Interviewer: The target is a blue (type 1) copper domain-containing protein from Gemmatimonadota.

Target sequence: MQRLLILTTALTALAACSEHSAPSGVGGTTVAVEDNRFTPQQLPIASGSTVTWQWRGGSLHNVTFDDGPTSTTQEDGQFQRQFTAAGTYPYHCTIHGLAMSGSVVVQ

Starting nanobody, numbered sequentially: EVQLQASGGGFVQPGGSLRLSCAASGATSSVRGTGWFRQAPGKEREFVSAIFERAPRPHYYADSVKGRFTISRDNSKNTVYLQMNSLRAEDTATYYCAWLIFGRGGAFNLYWGQGTQVTVSS

Co-folded model of the target and the binder:
Amino acid sequence: MQRLLILTTALTALAACSEHSAPSGVGGTTVAVEDNRFTPQQLPIASGSTVTWQWRGGSLHNVTFDDGPTSTTQEDGQFQRQFTAAGTYPYHCTIHGLAMSGSVVVQ
Amino acid sequence: EVQLQASGGGFVQPGGSLRLSCAASGATSSVRGTGWFRQAPGKEREFVSAIFERAPRPHYYADSVKGRFTISRDNSKNTVYLQMNSLRAEDTATYYCAWLIFGRGGAFNLYWGQGTQVTVSS
């Protein structure tokens, strides 16, 4: 007696992966090292991100973190640091002291 | 509002010493650091020294003053000091203290006090 095919609804589960890689805030994961400021001064990032400081000025600067990591003192090039633990990571240039300060905020 | 006052300036002969004080009112737990800057006539204001709160390496000096100047903090008096030894004519300037305050939204704000004159002359 009767058997009729029941609806084969192919559920196409699109993998909405990568929403965890939300776009960085303003400025992405790059900080410009200018004369005499860090731009942006505060950089929000996701845990596990690597931040790149890129020298854009002509003067000597460094990136010196309160928690220890330090770039060389240089007038061009770049410096990188990966962050994993959530928190606020302040840094400054030791040549310009308080006047040239920034932070990375890891969410 | 934060108010900063630098004091302890004066006249001194080359090789002499002075101690500057930076007293603050309206202090807050959001201070990241306190420091000294100086400005000679016709020159840009330049960094001299800083002490960063709660940092593992808290003391910083401009190369021109390393070994001669010492920054310190008396937390009981909310005062930062700059001990200046082996003074030279090129140290003549108006000295300013400043606070770096971690503001709302994570920005830093730099607040300046009134300056104190240091004159090194024979």
């Amino acid at each position: 007696m009767q058997r009729l095919l029941i609806l084969t609804t192919a559920l196409t589960a699109l993998a909405a992966c990568s929403e965890h890689s939300a776009p960085s805030g303003v400025g992405g994961t790059t900080v410009a090292v200018e004369d005499n400021r860090f731009t942006p001064q505060q950089l929000p990032i996701a845990s596990g991100s690597t931040v790149t400081w890129q020298w854009r000025g002509g003067s000597l600067h460094n990136v010196t973190f309160d928690d220890g990591p330090t770039s060389t003192t240089q007038e061009d090039g770049q410096f990188q640091r990966q962050f994993t633990a959530a928190g606020t990571y302040p840094y400054h240039c030791t040549i310009h002291g308080l006047a040239m300060s920034g932070s990375v905020v890891v969410q | 509002e934060v108010q900063l006052q630098a004091s302890g300036g004066g006249f001194v002969q080359p090789g002499g010493s002075l101690r500057l004080s930076c007293a603050a009112s309206g202090a807050t737990s959001s201070v990241r650091g306190t420091g000294w800057f100086r400005q000679a006539p016709g020159k840009e204001r330049e960094f001299v020294s800083a002490i960063f709160e709660r940092a593992p390496r808290p003391h910083y000096y401009a190369d021109s003053v390393k070994g001669r100047f010492t920054i310190s903090r008396d937390n009981s008096k909310n005062t930062v000091y700059l001990q200046m030894n082996s003074l030279r004519a090129e140290d003549t300037a108006t000295y300013y203290c400043a606070w770096l305050i971690f503001g709302r939204g994570g920005a830093f704000n730099l607040y300046w006090g009134q300056g104190t004159q240091v004159t090194v002359s024979s």

All structures and binding effects here are predicted by computer, not measured in a laboratory.

The first design replaces the nanobody's R with Y at position 32 and P with R at position 56. What happens?

Designer: Affinity is expected to rise greatly, making this the current lead. In CDR1, R32 forms a salt bridge with target D66 and touches P90. Y32 instead hydrogen-bonds to D66 and H92 and lies against P90 and H92, so a polar ring may suit this mixed surface. In CDR2, R56 loosens proline's contact with target D66. Either replacement could contribute.

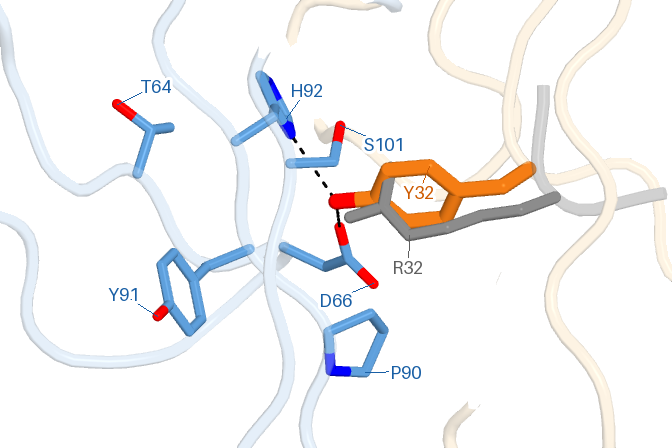
R to Y at position 32 near target D66, P90 and H92, with old side chains gray, new ones orange and target residues blue. These views use one predicted model apiece and draw its polar contacts as dashes; the discussion ignores those that don't recur across predictions.

Interviewer: What about F to I at position 52 and F to H at position 108?

Designer: That design is expected to reduce affinity sharply. In CDR2, F52 covers target H92, G97 and L98, while I52 reaches only H92. In CDR3, H108 leaves target P90, S101 and G102 for a hydrogen bond with Q41, probably poor compensation for the lost packing.

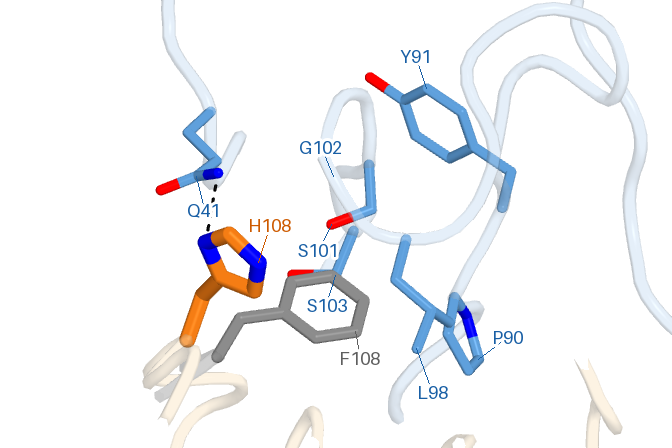
F to H at position 108, with target Q41, P90, S101 and G102.

Interviewer: And F to Y at position 52 with F to L at position 108?

Designer: These are expected to enhance affinity, and both carry forward. Y52 keeps a ring against target H92 and L98, adding a hydrogen bond to the L98 backbone. L108 stays on target S101 and G102, where a nonpolar side chain apparently needn't be aromatic.

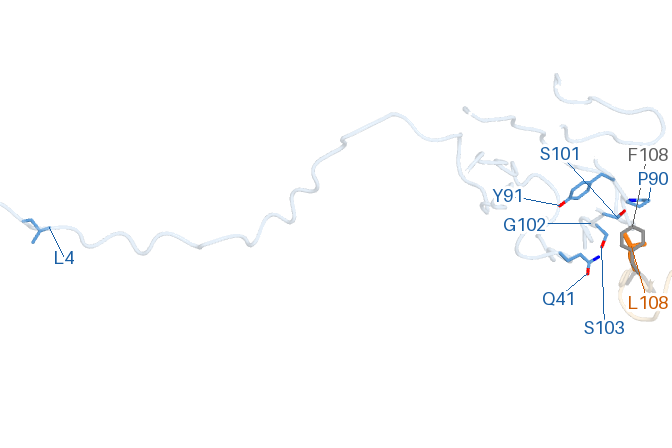
F to L at position 108, with target P90, S101 and G102.

Interviewer: Next, T to S at position 34 and L to S at position 100?

Designer: Enhanced affinity is expected, so this becomes the current lead. Position 34 only grazes target L98 either way, and S100 gives up leucine's packing there. However, nanobody L110 gains contact with L98, and framework F47 with target I95. Smaller side chains may let their neighbors settle closer.

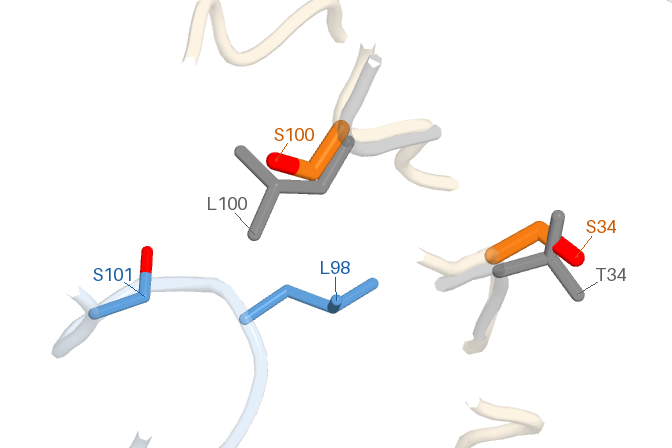
L to S at position 100 and T to S at position 34, with target L98 and S101.

Interviewer: How about Y to W at position 52 and F to L at position 102?

Designer: The pair is expected to reduce affinity. W52 adds target G97 to H92 and L98, and L102 keeps phenylalanine's partners, T88 and P90. But nanobody A55, R56 and Y60 lose contacts with target D66, D67 and H92, respectively, perhaps because the larger ring displaces CDR2.

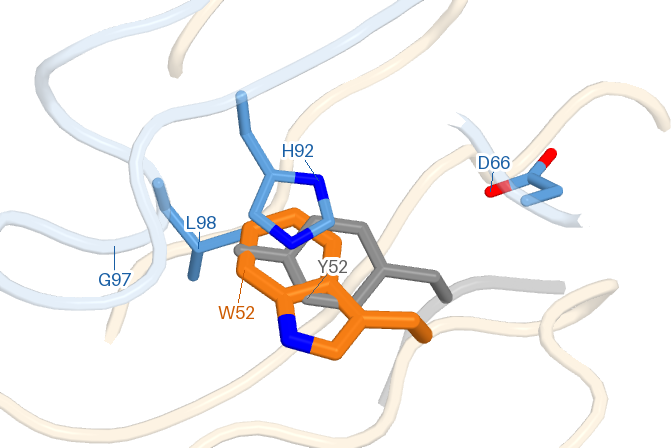
Y to W at position 52, with target H92, G97 and L98.

Interviewer: Y to Q at position 32, together with F to Y at position 102?

Designer: Expect a large drop in affinity. Q32 loses the hydrogen bond to target H92 and only brushes P90. Y102 also slips from target T88 and P90. Proline packs well against aromatic rings, so weakening both contacts with it is a plausible cause.

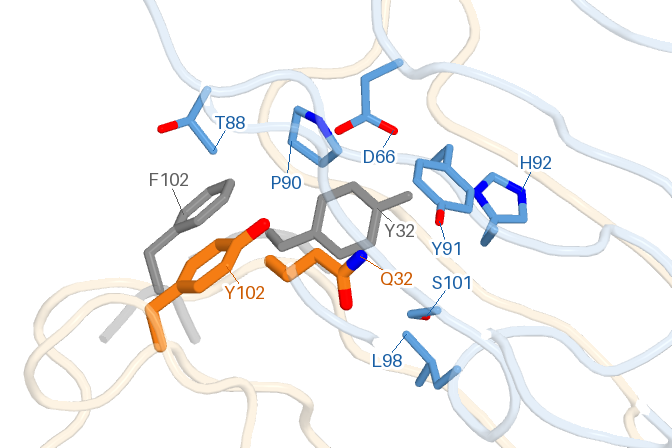
Y to Q at position 32 and F to Y at position 102, with target T88, P90 and H92.

Interviewer: What do G to W at position 33 and R to H at position 104 do?

Designer: They are expected to reduce affinity greatly. Beforehand, G33 just skims target L98, and R104 skims Q42. The new design has no reliable predicted placement, so crowding by tryptophan is only a guess.

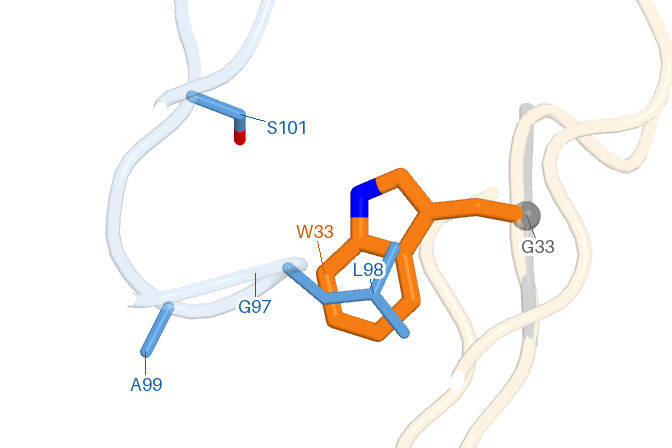
G to W at position 33, laid onto the earlier pose near target L98.

Interviewer: Consider Y to R at position 52 and G to S at position 106.

Designer: Much weaker binding is predicted. R52 keeps tyrosine's contacts with target H92 and L98, adding a D66 salt bridge and an H92 hydrogen bond. S106, though, loses glycine's backbone hydrogen bond to target S103. Extra polar contacts need not pay off, since charged groups must shed water to form them.

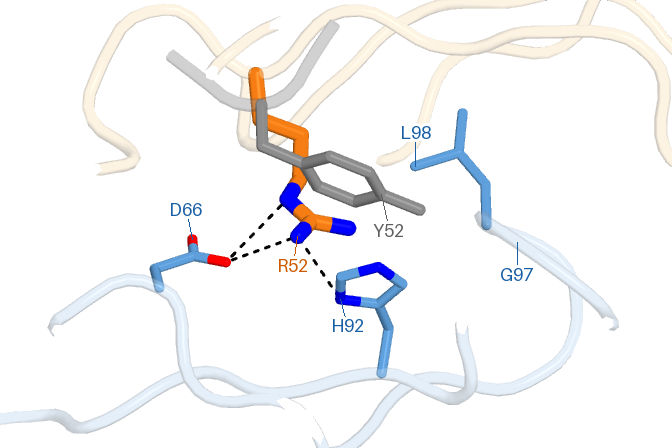
Y to R at position 52, with target D66, H92 and L98.

Interviewer: And Y to V at position 52 with A to L at position 107?

Designer: This design is expected to reduce affinity substantially. L107 meets target Q42 more fully than alanine does, but V52 keeps only H92 and loses L98. Like isoleucine earlier, valine may be too short to span both.

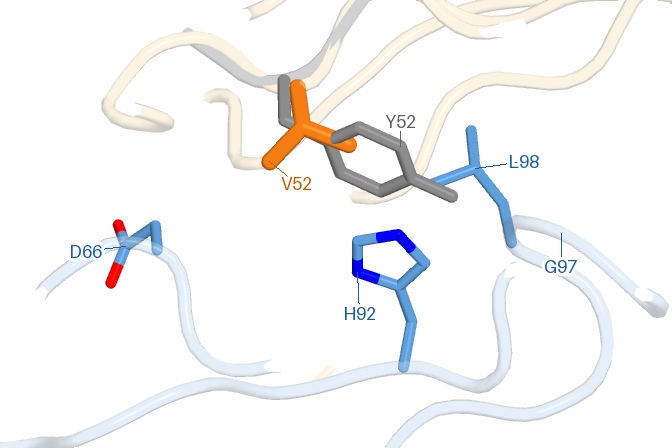
Y to V at position 52, with target H92 and L98.

Interviewer: Suppose Y to R at position 52 comes with L to V at position 108?

Designer: Affinity is expected to fall steeply. R52 again bonds to target D66 and H92, but misses L98. V108 leaves target P90, S101 and G102, and the nanobody's Y32 and G106 lose hydrogen bonds. Both arginine designs fare badly, though neither isolates that replacement.

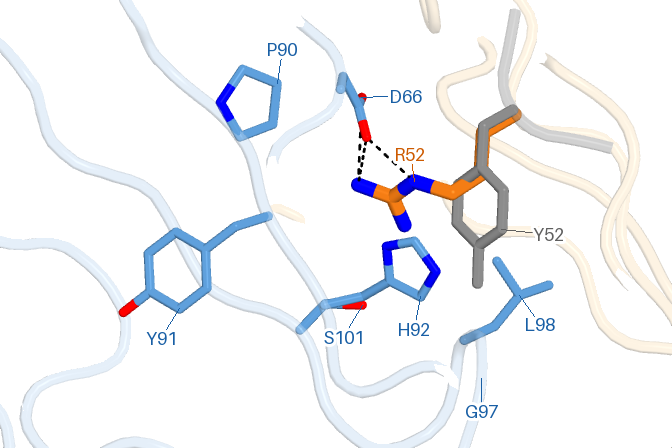
Y to R at position 52, with target D66, H92 and L98.

Interviewer: What about G to P at position 35 and G to A at position 106?

Designer: A large reduction in affinity is expected. G35 originally sits at the edge of target L98, and the G106 backbone bonds to S103. The new complex is too uncertain to read. Both replacements restrict backbone shapes open to glycine, which may matter.

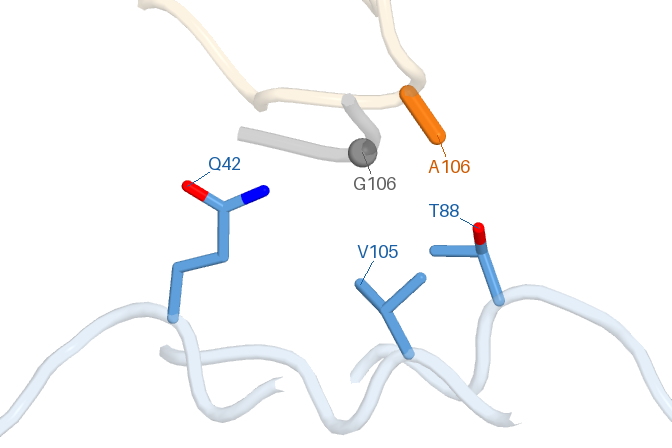
G to A at position 106, laid onto the earlier pose near target Q42, T88 and V105.

Interviewer: L to I at position 108 and L to K at position 110?

Designer: Together they are expected to reduce affinity. I108 only skirts target P90, S101 and G102, suggesting that leucine's shape matters. K110 bonds to the target's A99 backbone but abandons L98, a nonpolar partner that probably suits leucine better.

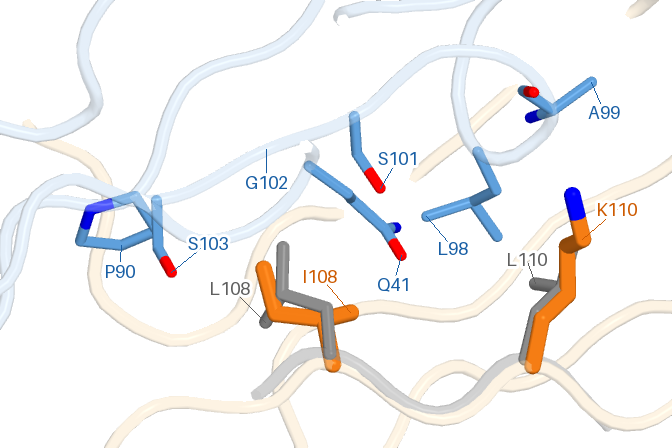
L to I at position 108 and L to K at position 110, with target P90, L98, A99 and G102.

Interviewer: How do R to H at position 54 and R to K at position 56 fare?

Designer: Affinity is expected to stay about the same, so the current lead stands. H54 gives up a marginal touch on target D66. K56 keeps the D67 contact and adds hydrogen bonds to the target backbone at D66 and D67. This acidic loop seems to accept either positive side chain.

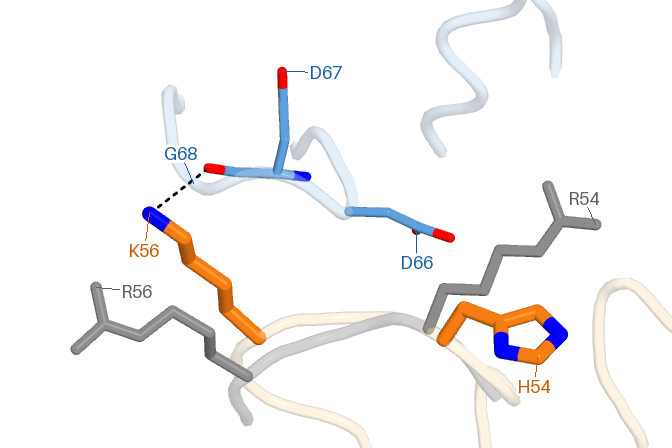
R to K at position 56 and R to H at position 54, with target D66 and D67.

Interviewer: And R to P at position 56 with S to L at position 100?

Designer: Restoring those starting residues is expected to reduce affinity. P56 loses target D67 and scarcely reaches D66, while L100 regains contact with L98. At least one of the two earlier replacements therefore seems useful, but they cannot be separated here.

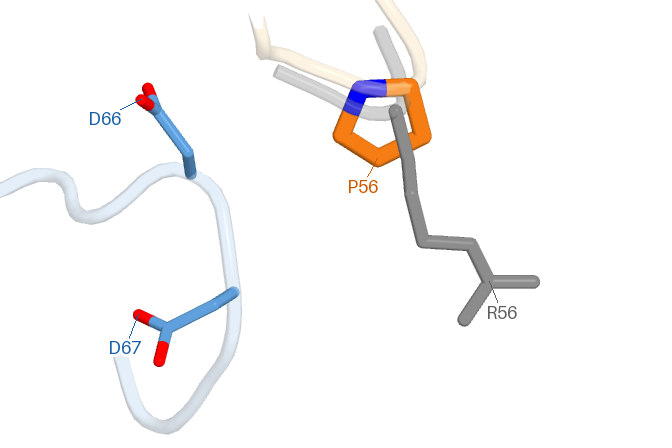
R to P at position 56, with target D66 and D67.

Interviewer: Y to F at position 52, plus G to L at position 106?

Designer: Lower affinity is predicted. F52 retains target H92 and L98 and adds G97. L106 touches target T88 and shifts its backbone hydrogen bond from S103 to Q42, while nanobody F102 and L110 lose T88 and A99. CDR3 may sit less well, though the missing hydroxyl could also count.

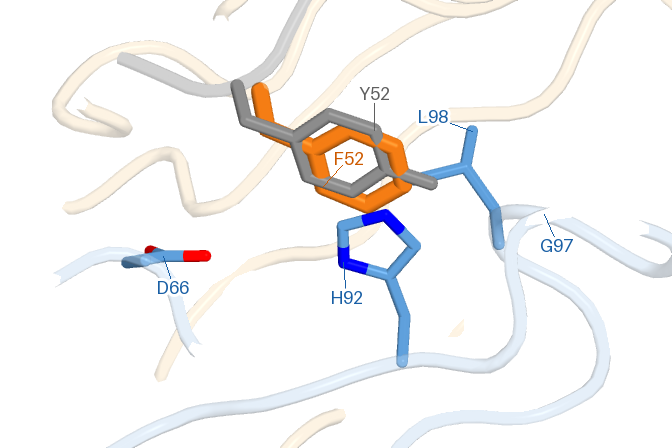
Y to F at position 52, with target H92, G97 and L98.

Interviewer: What of Y to W at position 32 and Y to H at position 52?

Designer: Little change in affinity is expected, and neither is kept. W32 trades the hydrogen bond to target H92 for one to D66 and spreads beyond P90 onto Y91, H92, L98 and S101. H52 largely withdraws from H92 and L98. One ring's gain may offset the other's loss.

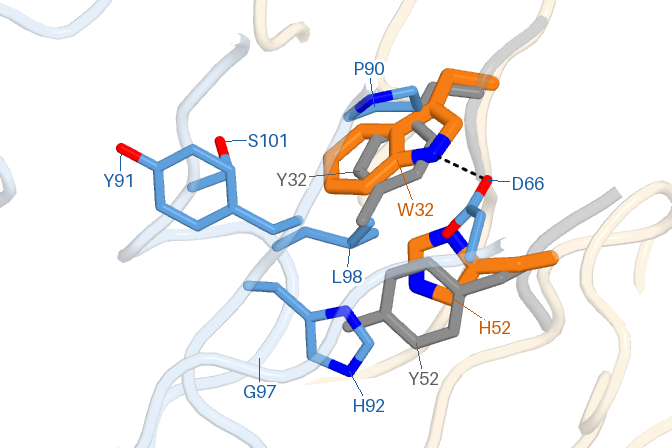
Y to W at position 32 and Y to H at position 52, with target D66, P90, H92 and L98.

Interviewer: G to D at position 33 and R to Y at position 56?

Designer: These are expected to reduce affinity severely. They put a charge close to target L98 and remove the positive side chain beside D67. Both could hurt, but no dependable structure emerges to show how.

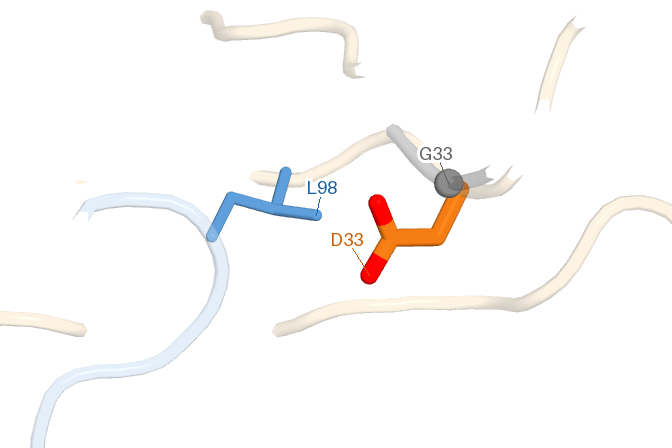
G to D at position 33, laid onto the earlier pose near target L98.

Interviewer: And G to F at position 35 with R to Y at position 104?

Designer: Predicted affinity falls a long way. The original residues make only faint contact with target L98 and Q42, and the new binding arrangement is unresolved. There may be no room for a ring at position 35.

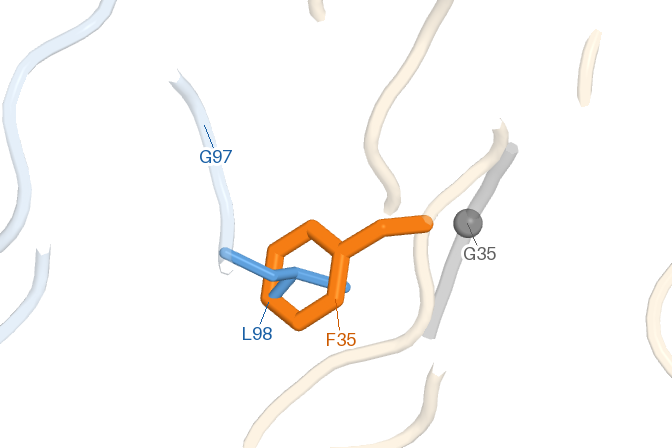
G to F at position 35, laid onto the earlier pose near target G97 and L98.

Interviewer: What happens with Y to N at position 52 and A to R at position 55?

Designer: Affinity is expected to be greatly reduced. The design removes the ring against target H92 and L98 and adds bulk where A55 meets D66. With no trustworthy predicted complex, the cause remains open.

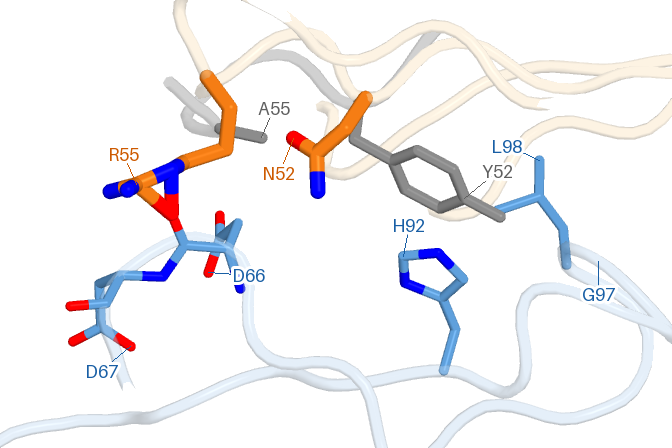
Y to N at position 52 and A to R at position 55, with target D66, H92 and L98.

Interviewer: Which design is best overall?

Designer: The current lead, carrying Y32, S34, Y52, R56, S100 and L108. Its interface is confidently modelled, and it is expected to bind far more strongly than the start.

Final sequence: EVQLQASGGGFVQPGGSLRLSCAASGATSSVYGSGWFRQAPGKEREFVSAIYERARRPHYYADSVKGRFTISRDNSKNTVYLQMNSLRAEDTATYYCAWSIFGRGGALNLYWGQGTQVTVSS

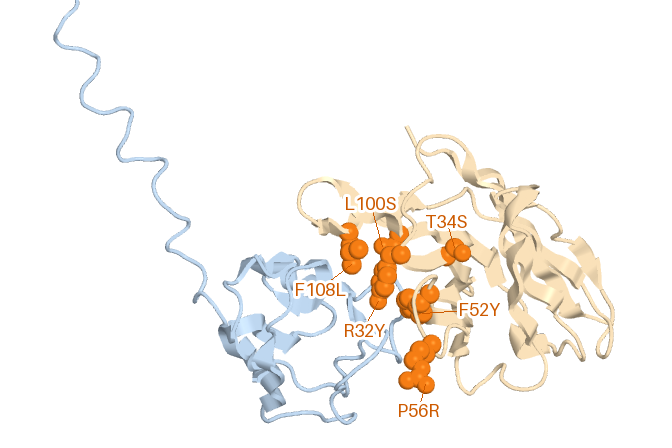
The final complex, with the target pale blue, the nanobody pale orange and side chains differing from the start as orange spheres.

Interviewer: What does this target want from a binder?

Designer: The predictions favor aromatic and nonpolar cover over target P90, H92 and L98. On the nanobody, that means a hydrogen-bonding ring at 32, tyrosine at 52, phenylalanine at 102, and leucines at 108 and 110, the former against target S101 and G102. Framework F37, F47 and Y60, never varied, complete the cover along the target's H92 to A99 stretch.

They also favor a positive residue at 56 beside target D67, serines at 34 and 100, and glycines at 33, 35 and 106, the last bonding to target S103 through its backbone. They disfavor short aliphatic residues or arginine at 52, valine or isoleucine at 108, and trading nonpolar packing for polar contacts. Because replacements come in pairs, each single-position preference remains an inference.